Student: How does an antibody grip a mostly helical surface where small alanines and greasy side chains lie among lysines and glutamines? The target is a gammaproteobacterial HPr domain-containing protein: MLERDLQITHPLGLHAQASAKVVQTLTPFACQAFLMAKGREVNAKSIMGVMLLAAGPGTTVRARIDGDDEELAMAALVALFEKGF

The starting Fv is: VH: DVQLQESGPSLVKPSQTLSLTCSVTGDSIAEGFWSWIRKFPGNRLEYMGYVADFDITFYNPSLKSRISITRDTSKNQYYLDLNSVTTEDTATYYCANLASDYWGQGTLVTVSA VL: DIVLTQSPATLSVTPGNSVSLSCRASQSISKFLHWYQQKSHESPRLLIKYARKRESGIPSRFRGRGRGTRFRLSINSVETEDFGMYFCQQSYDDPQTFGGGTKLEIK

Co-folded model of the target and the binder:
């Protein structure tokens, strides 16, 4: 199980297109993945879930990834946040 | 077992709209990333775009405003429309879901006067 | 767009010998490089995802390596069923892109 704090740098925040990109990135991995912000925890493989975080620019989002491929999945997610989606 | 099948015309005239259908059986298209990919003569592959949950789309910028990808979840089909085609759009067109490695068999579309 | 350059364009090999195919990216793509096989009159088939993870059902003679800008696909003891086209594909940045392919043919 891995956890990592991630920063949202995109000026529109975790908007619909960014949410779809998070899900597209994580869906090929077998592990469970969750995002946490604003006192909410959502399934990171659900576009609806990720959009419900409503995380704006500058928000710190905590990722929790658990499974056999958790390291590769976390690396993919970190790379996605670092390049701004 | 999941199957994807492309259908549509094999010949389209320049300046017309190329329209293709992907019919999906064995899985629902309501969720996931349902893509179009084409292979040009000479074996060059191009990722064209996708339609996903809530009709969220991505289009390759190389296709600009010429491309539209839509879906009908009640028919379990999704569609490609490519406007204002030229002979350079001659290719084998595939529907695909890359995350699951689902591919149709491909359909050759020739753009010729 | 991220350009993927595959070499060689054609690779002639006698069955039983081993080969190595190259894919170079125009910028770092970390491990977000995937390998596809496409035989004549067939759709592409995923072999290796994320540089080195074999897809289910892919024989162990296929092995991927690399990170960053330089990637290789090795096929140990090539079998007659392995002849065809091989493409690398990156999922690091949009639009996703493919390499120009390597044709593996019988010598």
């Amino acid at each position: 199980m891995l956890e990592r704090d991630l920063q949202i740098t995109h000026p529109l925040g975790l908007h619909a297109q960014a949410s779809a990109k998070v899900v597209q990135t994580l869906t090929p991995f077998a592990c469970q993945a969750f995002l946490m912000a604003k006192g909410r925890e959502v399934n990171a493989k659900s576009i609806m879930g990720v959009m419900l975080l409503a995380a704006g620019p500058g928000t710190t989002v905590r990722a929790r990834i658990d499974g056999d491929d958790e390291e590769l999945a976390m690396a993919a997610l970190v790379a996605l946040f670092e390049k701004g989606f | 077992d999941v199957q994807l099948q492309e259908s549509g015309p094999s010949l389209v005239k320049p300046s017309q709209t190329l329209s293709l259908t992907c019919s999906v059986t064995g899985d629902s298209i309501a969720e996931g990333f349902w893509s179009w990919i084409r292979k040009f003569p000479g074996n060059r592959l191009e990722y064209m775009g996708y339609v996903a949950d809530f009709d969220i789309t991505f289009y390759n910028p190389s296709l600009k405003s010429r491309i539209s990808i839509t879906r009908d979840t009640s028919k379990n089909q999704y569609y490609l429309d490519l406007n204002s085609v030229t002979t350079e759009d001659t290719a084998t067109y595939y529907c695909a879901n890359l995350a699951s490695d689902y591919w149709g068999q491909g359909t050759l579309v020739t753009v010729s006067a | 767009d991220i350009v993927l350059t595959q070499s060689p364009a054609t690779l002639s090999v006698t069955p039983g010998n081993s080969v190595s195919l190259s894919c170079r990216a125009s910028q770092s793509i970390s491990k977000f490089l995937h390998w596809y096989q496409q035989k004549s009159h067939e759709s592409p088939r995923l072999l290796i995802k994320y540089a080195r993870k074999r897809e289910s059902g892919i024989p162990s003679r296929f092995r991927g390596r690399g990170r960053g800008t330089r990637f290789r696909l090795s096929i140990n003891s090539v079998e007659t069923e392995d002849f065809g086209m091989y493409f690398c594909q990156q999922s690091y940045d949009d639009p996703q892109t493919f390499g120009g392919g390597t044709k593996l043919e019988i010598k």

Tutor: It must cover the nonpolar patches without stranding polar groups. Every structure and outcome here is predicted, not measured. H: and L: mark the heavy and light chains, each numbered sequentially, and unprefixed residues are the target's. The starting Fv has no reliable placement.

Student: Would you expect H:F54→L to help it engage the target?

Tutor: Yes, it should help. The complex now settles, with this CDR-H2 leucine against M48. A smaller, aliphatic side chain may fit the methionine more easily. This becomes the working design.

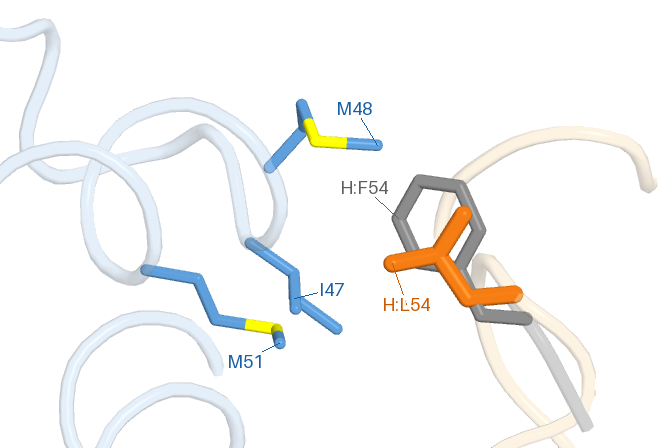
H:F54→L near I47, M48 and M51, with the old side chain gray, the new one orange and target residues blue. Throughout, dashed lines are the polar contacts of just the one model drawn; the discussion ignores those that don't recur across predictions.

Student: Can I order H:A99→P + H:S100→Q + L:Y92→F without worrying about losing binding?

Tutor: No, predicted binding drops sharply. H:A99 rested on P28, H:S100 had no steady partner, and L:Y92 held K83, but the mutant finds no dependable pose. Proline might distort CDR-H3, though three simultaneous replacements obscure the cause.

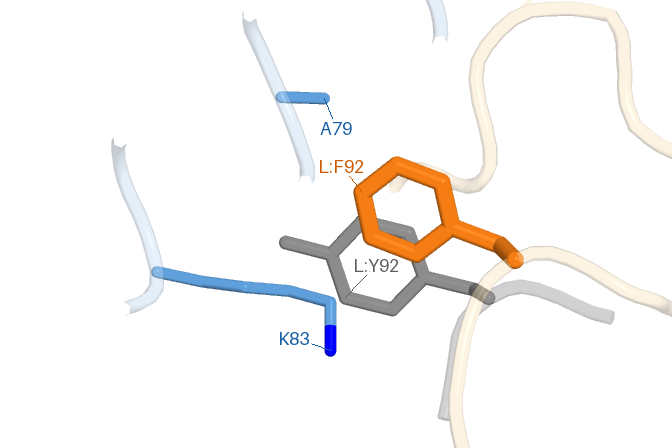
L:Y92→F beside A79 and K83.

Student: With H:F33→Y, how would the binder fare against the working design?

Tutor: Likely far worse. H:F33, in CDR-H1, nestles among A20, V23, Q24 and I47, and with tyrosine the placement becomes uncertain. Burying a hydroxyl in that largely nonpolar patch is probably costly.

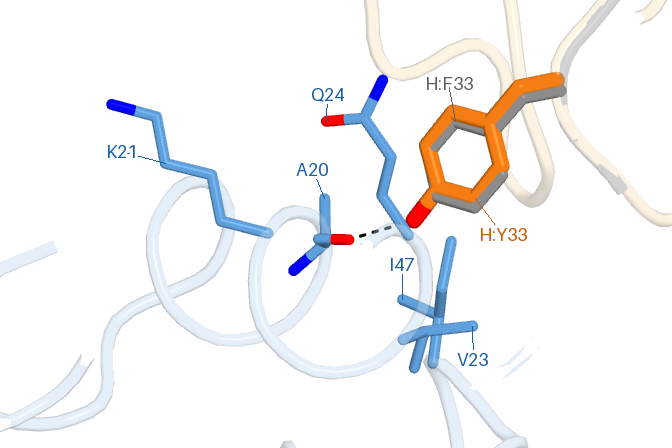
H:F33→Y among A20, K21, V23, Q24 and I47.

Student: How does H:D53→Y look for binding?

Tutor: Very poor, by prediction. The CDR-H2 aspartate lies against I47, whereas the mutant has no clear docking. A ring might seem a better partner for isoleucine, but there may be room only for something short.

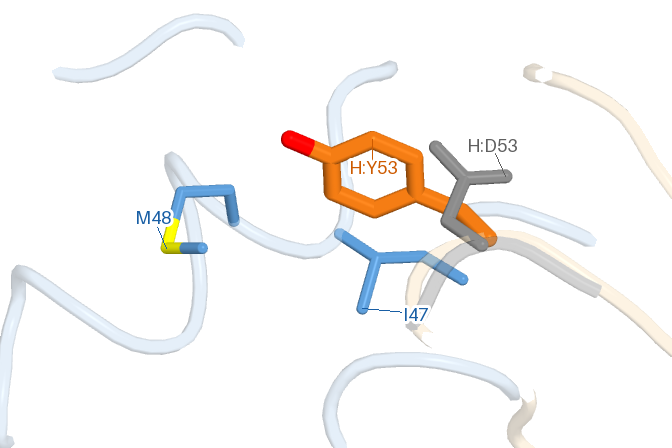
H:D53→Y near I47 and M48, overlaid on the earlier pose.

Student: Does H:I56→L + H:S100→Q + L:Y92→F undermine what the working design does well?

Tutor: No, it is predicted to build on it, and we keep all three. H:L56 settles against A16, which isoleucine only grazed. H:Q100 brushes T27, and L:F92 preserves the K83 contacts. Elsewhere, L:K49 and L:Y50 gain hydrogen bonds to the backbones of P28 and T25, and L:Y50 meets A76. No single replacement earns the credit, but two were in the earlier triple mutant, which casts suspicion on its proline.

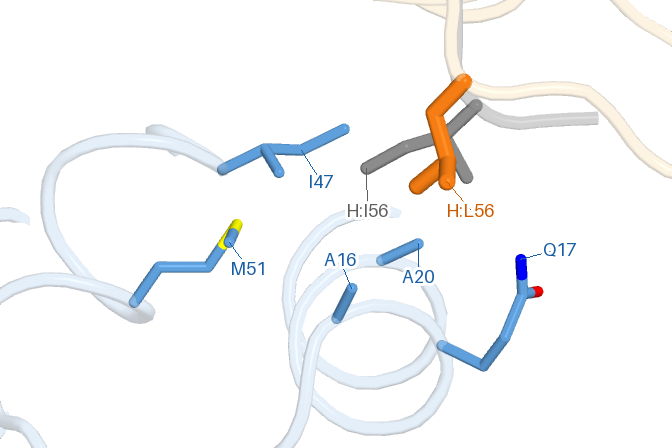
H:I56→L near A16, Q17, A20, I47 and M51.

Student: Does L:S91→Y strengthen the hold?

Tutor: No, modelled binding gets much weaker. The CDR-L3 serine skimmed K21. Tyrosine instead lies against M48 and L52, its backbone hydrogen-bonding to S46, in a different pose. The ring presumably cannot fit the original arrangement.

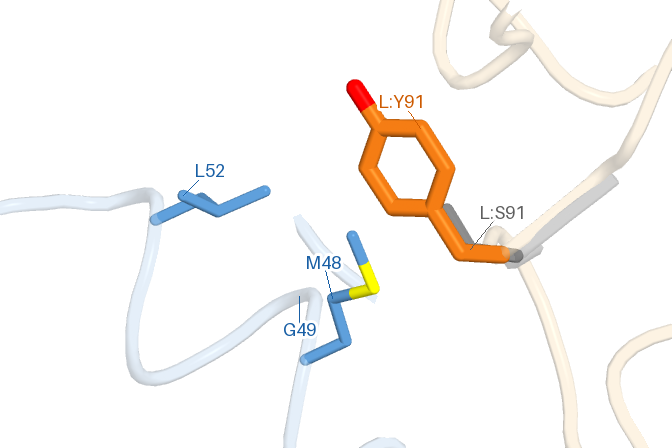
L:S91→Y near M48, G49 and L52, with the old binder overlaid on the new pose.

Student: Would you expect L:Q96→L to help?

Tutor: No, it should hinder engagement severely. This CDR-L3 glutamine only brushes Q24, yet leucine leaves the complex unsettled. So light a contact doesn't explain the loss.

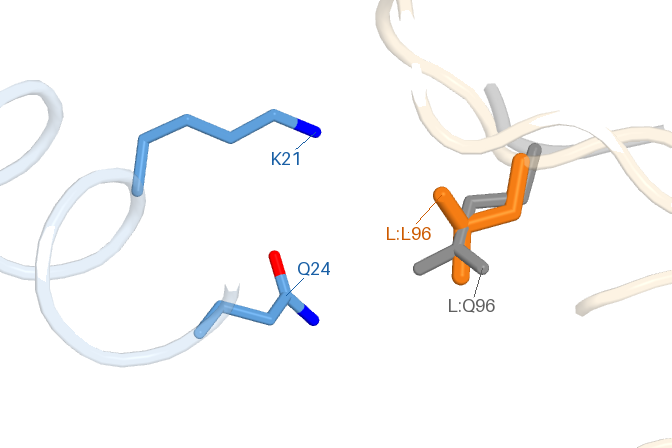
L:Q96→L near K21 and Q24, overlaid on the earlier pose.

Student: Can I safely order H:F33→S?

Tutor: No, binding likely drops steeply, and no trustworthy pose remains. Serine is probably too small and polar to cover A20, V23, Q24 and I47. Taken with tyrosine, it suggests the patch needs bulk without a hydroxyl.

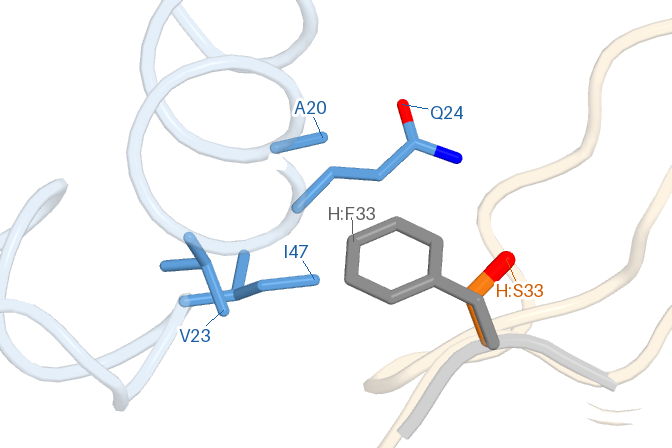
H:F33→S among A20, V23, Q24 and I47, overlaid on the earlier pose.

Student: How would a binder carrying H:F33→Y + H:Y50→T + H:D53→E fare?

Tutor: Likely far worse, with no convincing placement. Besides disturbing the phenylalanine's patch, it shrinks H:Y50, which skimmed Q17, A20 and Q24, and lengthens the acid beside I47. H:F33→Y was damaging alone, so the other two cannot be judged.

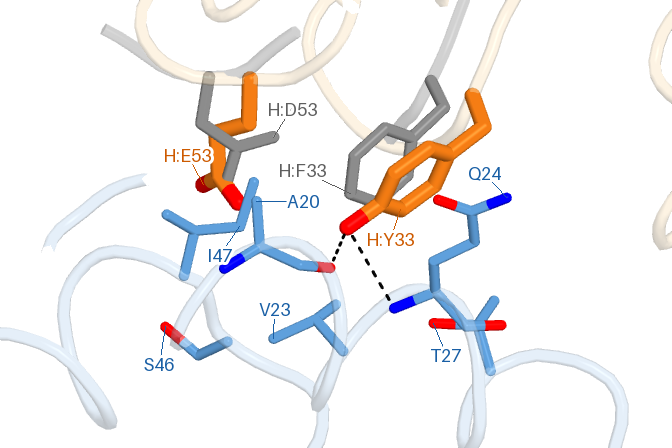
H:F33→Y and H:D53→E near A20, V23, Q24, T27, S46 and I47.

Student: How does L:F92→L look?

Tutor: Poor; predicted binding deteriorates greatly. L:F92 leans on K83 and hydrogen-bonds to it through its backbone, but the mutant doesn't dock reliably. Both tyrosine and phenylalanine have supported a pose, so a flat ring along the lysine seems important.

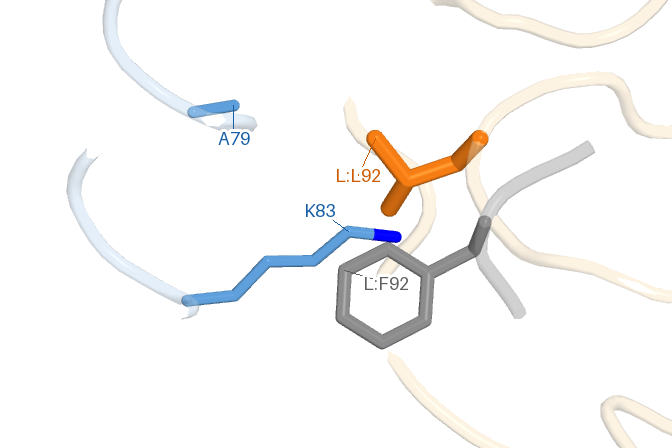
L:F92→L beside A79 and K83.

Student: Does L:D94→E undermine the working design?

Tutor: Yes, in the prediction it does. The CDR-L3 aspartate forms a salt bridge with K21, while glutamate merely grazes K21 and Q24. The charge is unchanged, so the extra methylene probably misplaces it.

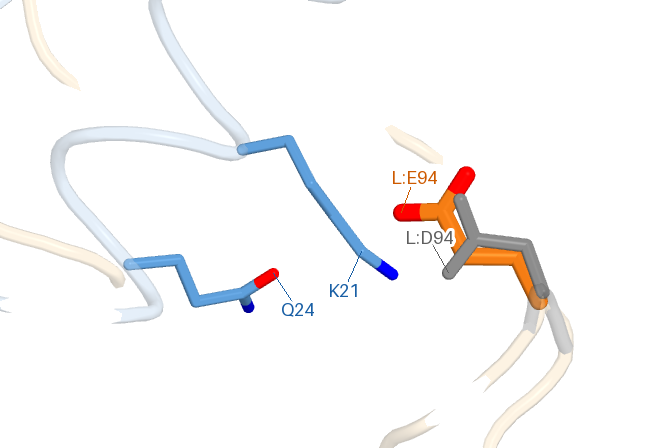
L:D94→E near K21 and Q24.

Student: Does H:L54→F + H:L56→I + L:F92→Y strengthen the hold?

Tutor: No, computed binding is much weaker after these reversions. H:F54 touches I47 as well as M48, and H:I56 still meets A16, but L:Y92 keeps only its backbone bond to K83. The pose shifts, parting H:A99 and L:K49 from P28, and L:F32 from A79. The loss belongs to the set, and shows that a local gain can accompany a poorer overall fit.

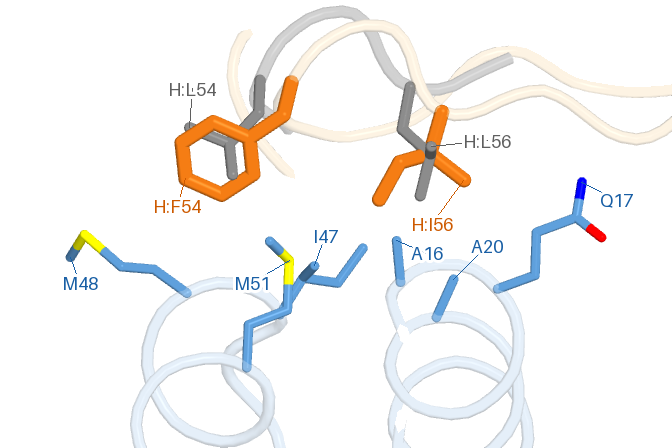
H:L56→I and H:L54→F near A16, Q17, A20, I47, M48 and M51.

Student: Would you expect L:D94→T to help?

Tutor: No, it should hinder engagement. Neutral threonine just brushes K21, and the salt bridge is gone. Together with glutamate, this suggests that both charge and reach matter.

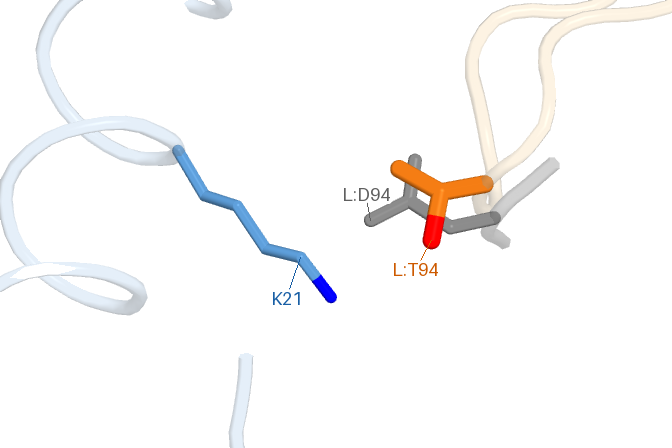
L:D94→T beside K21.

Student: Can I order H:F33→Y + H:D53→W + L:Y50→F without losing binding?

Tutor: No, binding likely falls a long way, and the placement is uncertain. L:Y50, in CDR-L2, lay against P28, F29, L72 and A76, and phenylalanine lacks the hydroxyl for its bond to the T25 backbone. Tryptophan may also crowd I47. Still, H:F33→Y alone could account for the result.

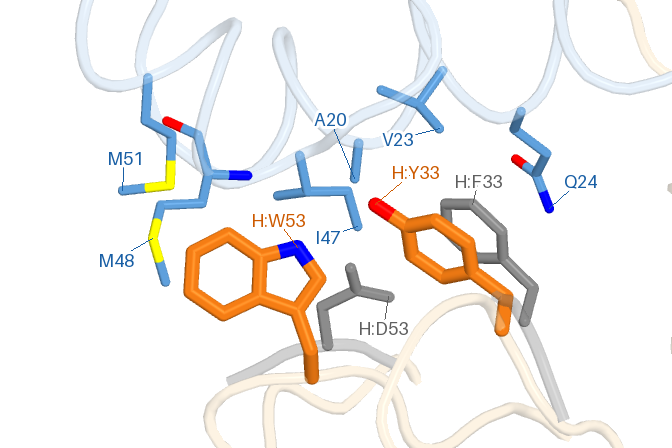
H:F33→Y and H:D53→W near A20, V23, Q24, I47, M48 and M51, overlaid on the earlier pose.

Student: Were the binder to carry L:K31→L, how would it fare?

Tutor: Likely far better, so we keep it. Like lysine, this CDR-L1 leucine only skims L72 and A75, so its own contacts don't explain the gain. Its neighbors adjust: L:F32 gains T25 and gives up A79, L:F92 picks up A79, and L:R52 meets L72. Removing a charge beside nonpolar residues may let the light chain seat more snugly.

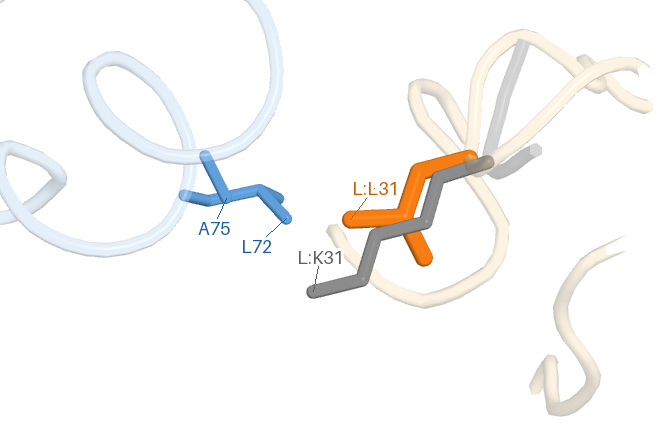
L:K31→L near L72 and A75.

Student: Which design comes out best overall?

Tutor: That one, carrying H:F54→L + H:I56→L + H:S100→Q + L:K31→L + L:Y92→F. It is predicted to bind far better than the start, with a well-defined interface: VH: DVQLQESGPSLVKPSQTLSLTCSVTGDSIAEGFWSWIRKFPGNRLEYMGYVADLDLTFYNPSLKSRISITRDTSKNQYYLDLNSVTTEDTATYYCANLAQDYWGQGTLVTVSA VL: DIVLTQSPATLSVTPGNSVSLSCRASQSISLFLHWYQQKSHESPRLLIKYARKRESGIPSRFRGRGRGTRFRLSINSVETEDFGMYFCQQSFDDPQTFGGGTKLEIK

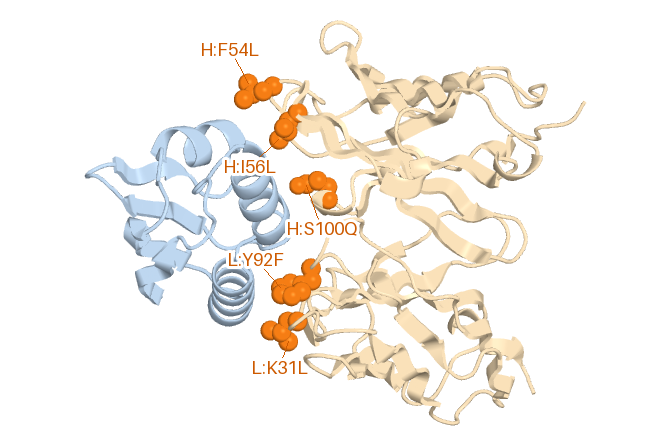
The final complex, with the target pale blue, the binder pale orange and changed side chains as orange spheres.

Student: So what does this target want from a binder?

Tutor: The predictions favor phenylalanine at H:33 over A20, V23 and I47, a short H:D53 beside I47, and leucines at H:54 and L:31. They favor an aromatic ring at L:92 along K83 and precisely an aspartate at L:94 for K21. The best model also uses H:L56 against A16, H:A99 against T27 and P28, L:K49 and L:Y50 to bond to the target's backbone, and salt bridges from L:K53 to D68 and L:D93 to K83, though none of these is tested alone. The predictions disfavor hydroxyl-bearing replacements at H:33, tyrosine at H:53 or L:91, leucine at L:92 or L:96 and, less certainly, proline at H:99.